Mutating a nanobody against Csx16

How do you cover exposed hydrocarbon without stranding the charges next to it? This site on Csx16, a CRISPR-associated protein from Pseudomonadota, mixed valine, leucine and isoleucine with acidic, basic and amide side chains, spread over strands, loops and a little helix. Burying nonpolar surface generally pays, but polar groups taken out of water need new partners.

Target sequence: MGLRNDIEHGGYRKKLLPADAISEQLERFVSEFERAQPSEVAPPKPGAVWFVSRHPGAVEWARRQGIQVDRLVDHLEIDQVQESDVVIGTLPVHLAAAVSARGARFLNLSLDLPPDERGKELSTDDLERFGARLEEYRLERIGEHRPASI

Starting nanobody: QVQLVESGGGLVQAGGSLRLSCAASGNIRSILQMGWYRQTPGSQRELVATITNFRDSGAGNTNYVDSVKGRFTISGDNAKNTVYLQMSSLKPEDTAVYYCNLNLFPNPNGRLENYWGQGTQVTVSS

Folding the sequences together gives this model.
């Protein structure tokens, strides 16, 4: 048995920082970055990790997953998304398709939300309780139907 | 099973240089992000540098903690699933155990996979 197996079964949890400690460091980093970046800033470097959410707990949830976020936004300005970017969060289908069309990857923040929890602000613990996960989609707009002129 | 093997640590005098390597092996579908963290006894593990989407290029999108900007450079080699940390102008304050971190894009079950290496000691004498 190699040293890696010890870490993966028991040593991993014991030798790594507790999840709360890692989360605190990531939260400080993301909060500092967010405050320094106005919502309509210049495009980030290629290969940026975007997080698109209005849920207050969503950034902390991403931190618990070990993800460093470069841009946290309420809504995505699609013209700022570059090839090789990663966009995480929730988007209308047409924006998710536009992300894919620009050569970026889209990770949907998926929840098993009970009907009586719709419209409520969700904490990080709520997101975990509701099965929060990342699902990758590659979406393509197939066609367009224009409304008839009256 | 994914394995991370770190190398390149050691003892160096202040002002010196070291290059750390971290090779990922096993079932590597698609790398979201790799990075280096460091820890001293009694302290929390601290971010040092990350690189995102380097699989298709060596440059990727990089981020650094302020204390290492201009001194450390993270880079990737997508053919080898390997990330490097070039450390220059080393200071005694850089003394720590350095850990490699790997995040993969979700597999079809939607589960994000996160892995850590065993760590490599860097000691900078004054």
């Amino acid at each position: 048995m190699g040293l890696r197996n010890d870490i993966e079964h028991g040593g991993y949890r014991k030798k790594l920082l507790p999840a709360d400690a890692i989360s605190e460091q990531l939260e400080r980093f993301v909060s500092e970055f967010e405050r320094a970046q106005p919502s309509e800033v210049a495009p980030p470097k290629p290969g940026a990790v975007w997080f698109v959410s209005r849920h207050p707990g969503a950034v902390e949830w991403a931190r618990r997953q070990g993800i460093q976020v470069d841009r946290l936004v309420d809504h995505l300005e699609i013209d700022q998304v570059q090839e090789s970017d990663v966009v995480i969060g929730t988007l209308p289908v047409h924006l998710a398709a536009a992300v894919s069309a620009r050569g970026a990857r889209f990770l949907n923040l998926s929840l098993d939300l009970p009907p009586d929890e719709r419209g409520k602000e969700l904490s990080t613990d709520d997101l975990e309780r509701f099965g929060a996960r990342l699902e990758e989609y590659r979406l393509e707009r197939i066609g367009e139907h224009r409304p008839a002129s009256i | 099973q994914v394995q991370l093997v770190e190398s390149g640590g050691g003892l160096v005098q202040a002002g010196g240089s070291l290059r750390l390597s971290c090779a990922a092996s096993g079932n590597i579908r698609s790398i979201l992000q790799m990075g280096w963290y460091r820890q001293t006894p009694g302290s929390q593990r601290e971010l040092v540098a990350t690189i995102t989407n380097f699989r298709d290029s060596g440059a990727g999108n990089t981020n650094y903690v302020d204390s290492v900007k201009g001194r450390f450079t993270i880079s990737g080699d997508n053919a080898k699933n390997t990330v490097y940390l070039q450390m220059s102008s080393l200071k005694p304050e850089d003394t720590a155990v350095y850990y490699c971190n790997l995040n993969l894009f979700p597999n079809p079950n939607g589960r994000l996979e996160n892995y850590w290496g065993q760590g490599t000691q860097v000691t900078v004498s004054s």

All structures and binding outcomes here came from computation, not experiment. Numbering runs sequentially along each chain rather than by an antibody scheme. Each design was built on the baseline, meaning the best design up to that point, and mutations are always in the binder.

Design 1. With aspartate in place of Phe105, we'd expect binding to be weaker than the baseline's. This CDR3 ring had rested against the target's Val86, Arg105 and Leu107, and the mutant could not be placed reliably. A short carboxylate probably could not replace that nonpolar surface, even with an arginine nearby.

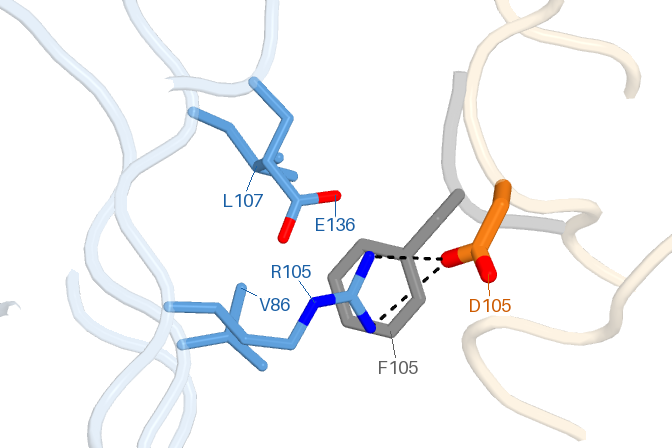
Aspartate in place of Phe105 near target Val86, Arg105 and Leu107, with the old side chain gray, the new one orange and target residues blue. Throughout, dashed lines are the polar contacts of just the one model drawn; only those that persist from model to model count as bonds in the text.

Design 2. Leucine in place of Gly110, versus the baseline: the variant was predicted to bind more weakly. The CDR3 glycine had only grazed target Arg133, Leu134 and Glu135. Leucine packed against Glu135, but the binder shifted and its Tyr37 lost a hydrogen bond to target Gln68. Perhaps the loop needed glycine's flexibility more than extra contact with an acidic residue.

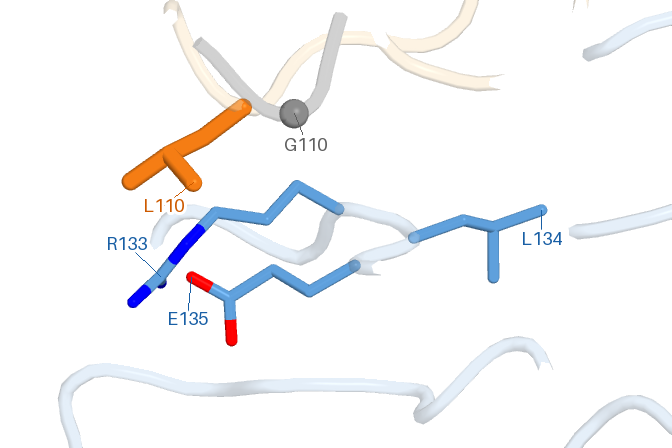
Leucine in place of Gly110, with target Arg133, Leu134 and Glu135.

Design 3. With alanine in place of Leu104 and lysine in place of Leu112, the model suggested stronger binding than the baseline's, and both were kept. In CDR3, position 104 had no consistent target contact either way. Leu112 had lain against target Gln65 and Ile67; lysine packed on Ile67 and Leu134, presumably through its hydrocarbon stem, and formed a backbone-to-backbone hydrogen bond with Leu134.

The binder also moved. Its Ile31 backbone bonded to target Arg105, Leu32 reached target Leu107, and Asn53 reached target Val86, while Gln33 and Tyr37 let go of target Gln68. The new seating may have been the benefit, but neither mutation was tested alone.

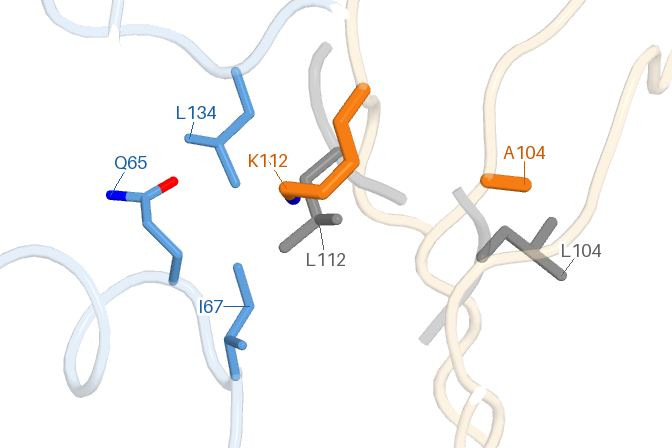
Alanine in place of Leu104 and lysine in place of Leu112, with target Gln65, Ile67 and Leu134.

Design 4. Arginine in place of Phe105 fell far short of the baseline in predicted binding. The ring by now lay against target Leu107, Glu135 and Glu136, so a positive charge might have looked attractive, yet no dependable pose emerged. With either charge faring poorly, the ring's nonpolar face seemed to be what counted.

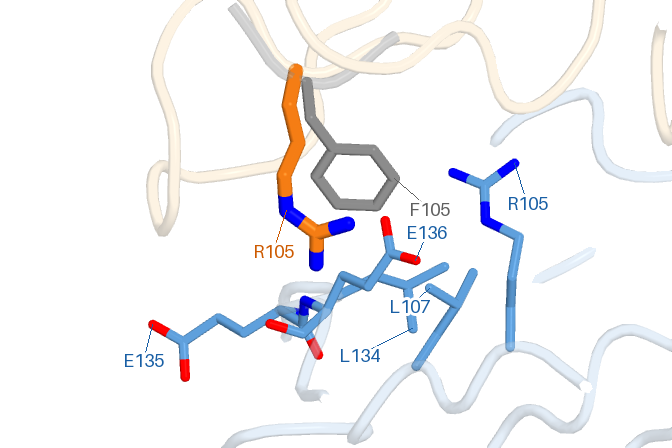
Arginine in place of Phe105, overlaid on the earlier pose, with target Leu107, Glu135 and Glu136.

Design 5. For lysine in place of Arg29 plus leucine in place of Phe105, we'd expect much weaker binding than the baseline's. Arg29, in CDR1, had merely brushed target Glu136, whereas Phe105 had packed there and on Leu107 and Glu135. The variant's placement was uncertain. Losing the flat ring was the likelier cause, though the pair could not be separated.

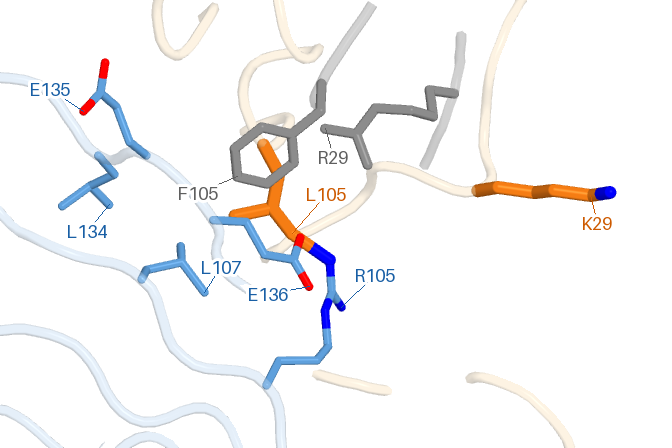
Lysine in place of Arg29 and leucine in place of Phe105, with target Leu107, Glu135 and Glu136.

Design 6. Methionine in place of Asn114, against the baseline: tighter predicted binding, so it was carried forward. The CDR3 asparagine had hardly reached target Gln65, on the helix, while methionine packed against it. A longer, flexible side chain plausibly closed that gap, outweighing the lost contact between binder Thr52 and target Val49.

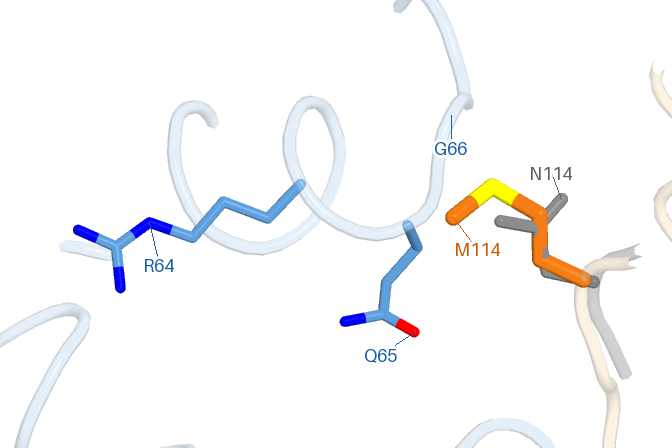
Methionine in place of Asn114, with target Arg64, Gln65 and Gly66.

Design 7. With tryptophan in place of Leu32 and tyrosine in place of Asn103, modelled binding seemed far weaker than the baseline's. Leu32, in CDR1, had nestled against target Ile67, Val86 and Leu107, while Asn103, in CDR3, had skimmed Gln65 and Gly66. The variant had no trustworthy pose. Either large ring could have crowded the interface.

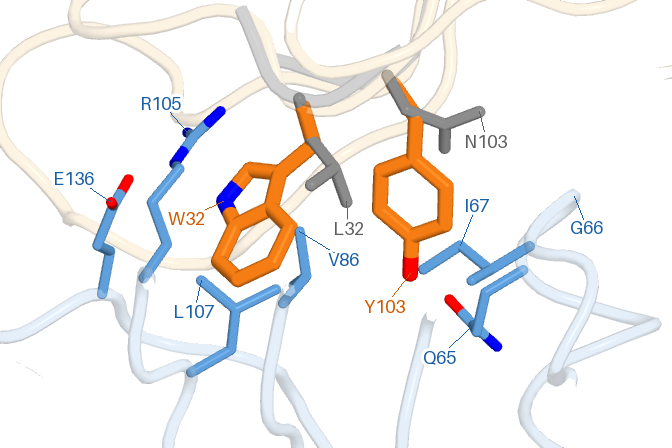
Tryptophan in place of Leu32 and tyrosine in place of Asn103, overlaid on the earlier pose, with target Gln65, Gly66, Ile67, Val86 and Leu107.

Design 8. Phenylalanine in place of Leu32 with leucine in place of Phe105 was predicted to underperform the baseline by a wide margin. Both original residues had touched target Leu107, and swapping them left the docking unresolved. The composition was unchanged, which suggested that shape mattered at one or both positions.

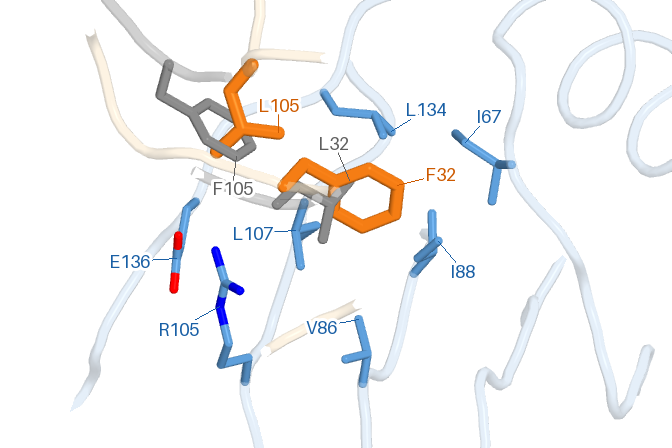
Phenylalanine in place of Leu32 and leucine in place of Phe105, with target Ile67, Val86, Leu107 and Glu136.

Design 9. For phenylalanine in place of Asn53, expected binding was far below the baseline's. This CDR2 asparagine had packed on target Val86 and hydrogen-bonded to Arg105 and the Ser84 backbone. No convincing complex was found for the mutant. A phenyl ring cannot make those bonds and may have been too bulky for this polar edge.

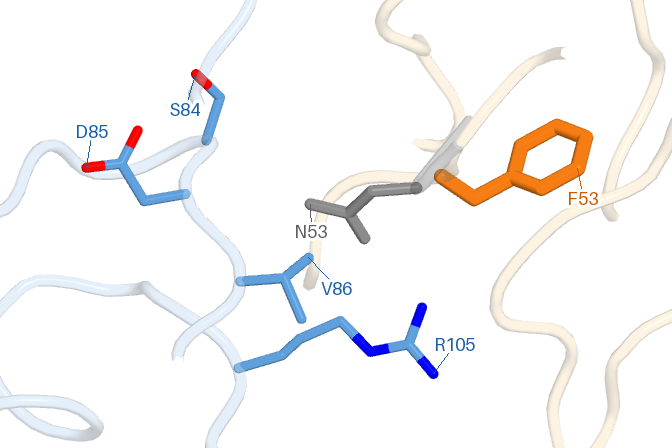
Phenylalanine in place of Asn53, overlaid on the earlier pose, with target Ser84, Val86 and Arg105.

Design 10. Tyrosine in place of Phe105, next to the baseline: much weaker predicted binding. A single added hydroxyl turned the fit against target Leu107, Glu135 and Glu136 into an uncertain pose. The ring's tip may have had neither room nor a partner for a polar group, so aromaticity alone was apparently not enough.

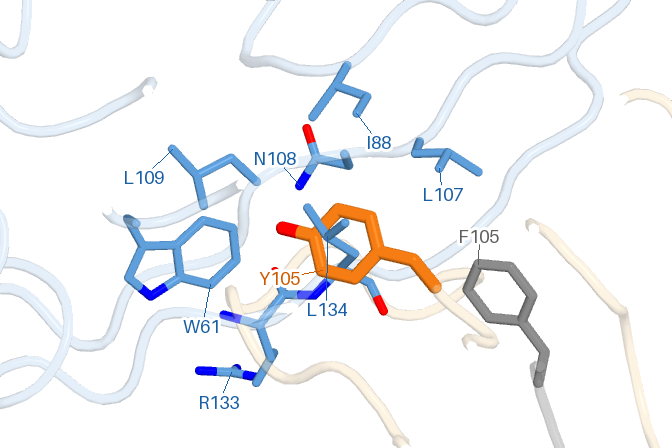
Tyrosine in place of Phe105, overlaid on the earlier pose, with target Trp61, Ile88, Leu107 and Leu134.

Design 11. Methionine in place of Leu32 appeared, in the model, to bind far less strongly than the baseline. Leucine had fitted against target Ile67, Val86 and Leu107, but methionine gave no reliable arrangement. Since the two are similar in size and hydrophobicity, leucine's branched shape was probably important.

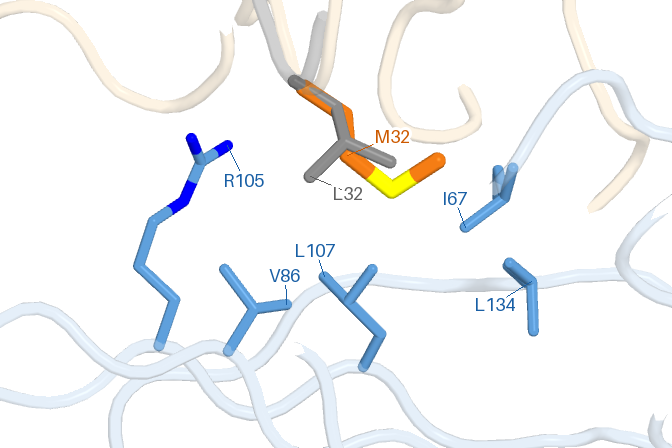
Methionine in place of Leu32, overlaid on the earlier pose, with target Ile67, Val86 and Leu107.

Design 12. Proline in place of Leu32 left predicted binding far behind the baseline's, again without a credible pose. Proline likely lacked the reach to cover the same target patch, and it would also have constrained the CDR1 backbone.

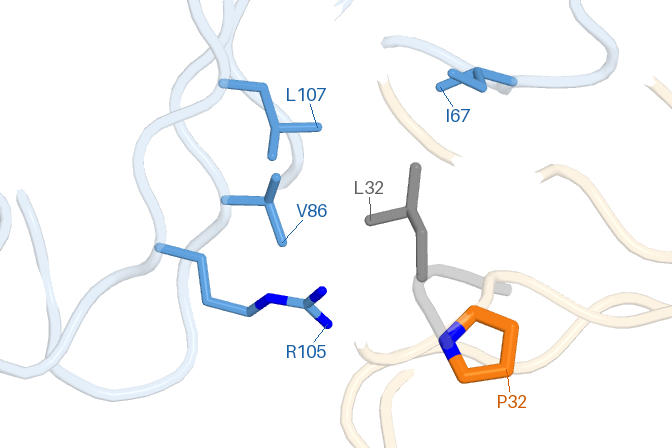
Proline in place of Leu32, overlaid on the earlier pose, with target Ile67, Val86 and Leu107.

Design 13. With glutamine in place of Arg55 and leucine in place of Asn101, we'd expect stronger binding than the baseline's, and both were retained. Position 55, in CDR2, made no lasting target contact before or after. Asn101, in CDR3, had made none either, but leucine packed on target Gly66, where the missing side chain leaves backbone accessible.

Binder Gln33 and Thr50 gained contact with target Gln68, while Ser30 lost its bond to target Glu136 and Asn53 released target Val86 and Arg105. The new leucine packing may have helped, but credit belonged to the pair.

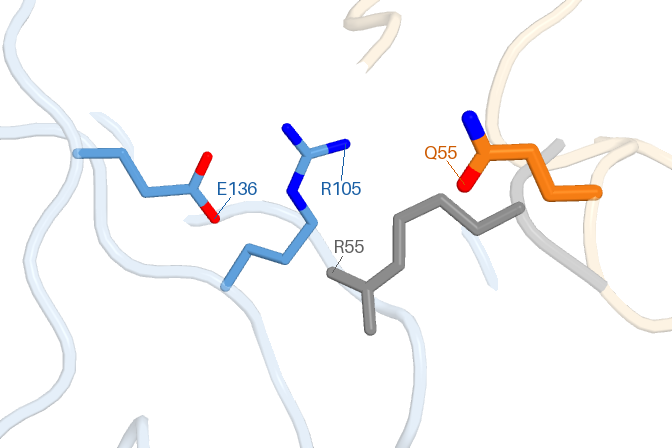
Glutamine in place of Arg55, with target Arg105 and Glu136.

Design 14. Proline in place of Ser30, compared with the baseline: far weaker predicted binding. The CDR1 serine had hydrogen-bonded to target Arg105, which proline only grazed. The pose shifted, costing the binder's Ile31 its backbone bond to Arg105, Leu32 its contact with target Leu107, and Asn63 its contact with target Gln68. New packing by binder Phe105 and Pro106 did not compensate. Proline's rigidity probably disturbed the neighbouring loop residues.

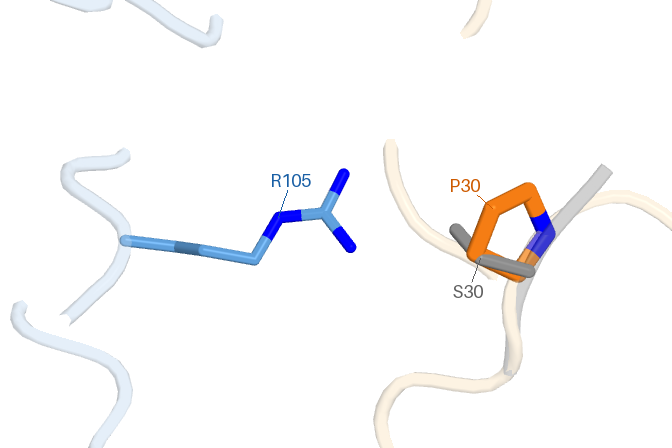
Proline in place of Ser30, with the old binder overlaid on the new pose, beside target Arg105.

Design 15. Serine in place of Gln33 seemed, computationally, to bind more strongly than the baseline, and it was kept. The CDR1 glutamine had packed on target Gln68 and bonded to its backbone; serine just brushed Gly66. Binder Asn53 regained target Val86 and Arg105, although Ser30 lost its bond to Arg105, Asn61 its packing on target Gly47, and Asn63 its bond to target Asp70. The smaller residue may have let the loops settle better, but these trades did not clearly explain the gain.

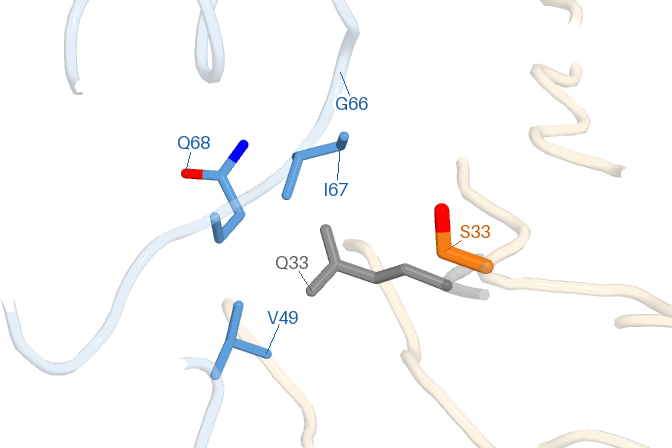
Serine in place of Gln33, with target Val49, Gly66, Ile67 and Gln68.

Design 15 was the best overall, with a confidently modelled interface and much stronger predicted binding than the start. It carried Ser33, Gln55, Leu101, Ala104, Lys112 and Met114.

Final nanobody: QVQLVESGGGLVQAGGSLRLSCAASGNIRSILSMGWYRQTPGSQRELVATITNFQDSGAGNTNYVDSVKGRFTISGDNAKNTVYLQMSSLKPEDTAVYYCLLNAFPNPNGRKEMYWGQGTQVTVSS

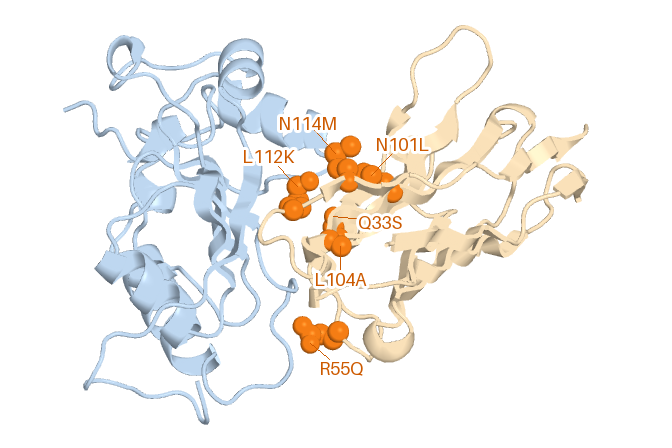
The final complex, with the target pale blue, the binder pale orange and side chains that differ from the start as orange spheres.

So what did this target want? The predictions favored branched leucine at binder position 32, against target Ile67, Val86 and Leu107, and an unsubstituted phenyl ring at 105, against target Leu107, Glu135 and Glu136. Around that core, they favored small, polar Asn53 bonding to target Ser84 and Arg105, and the Ile31 backbone positioned to reach that same arginine. Methionine suited 114, beside target Gln65, and a small serine suited 33. Lys112, against target Ile67 and Leu134, and Leu101 were each supported only as part of a pair.

The predictions argued against charge or a hydroxyl at 105, reshaping Leu32, a bulky ring at 53, proline at 30 or 32, and leucine at 110. Fit at the nonpolar core seemed to matter more than preserving every peripheral hydrogen bond.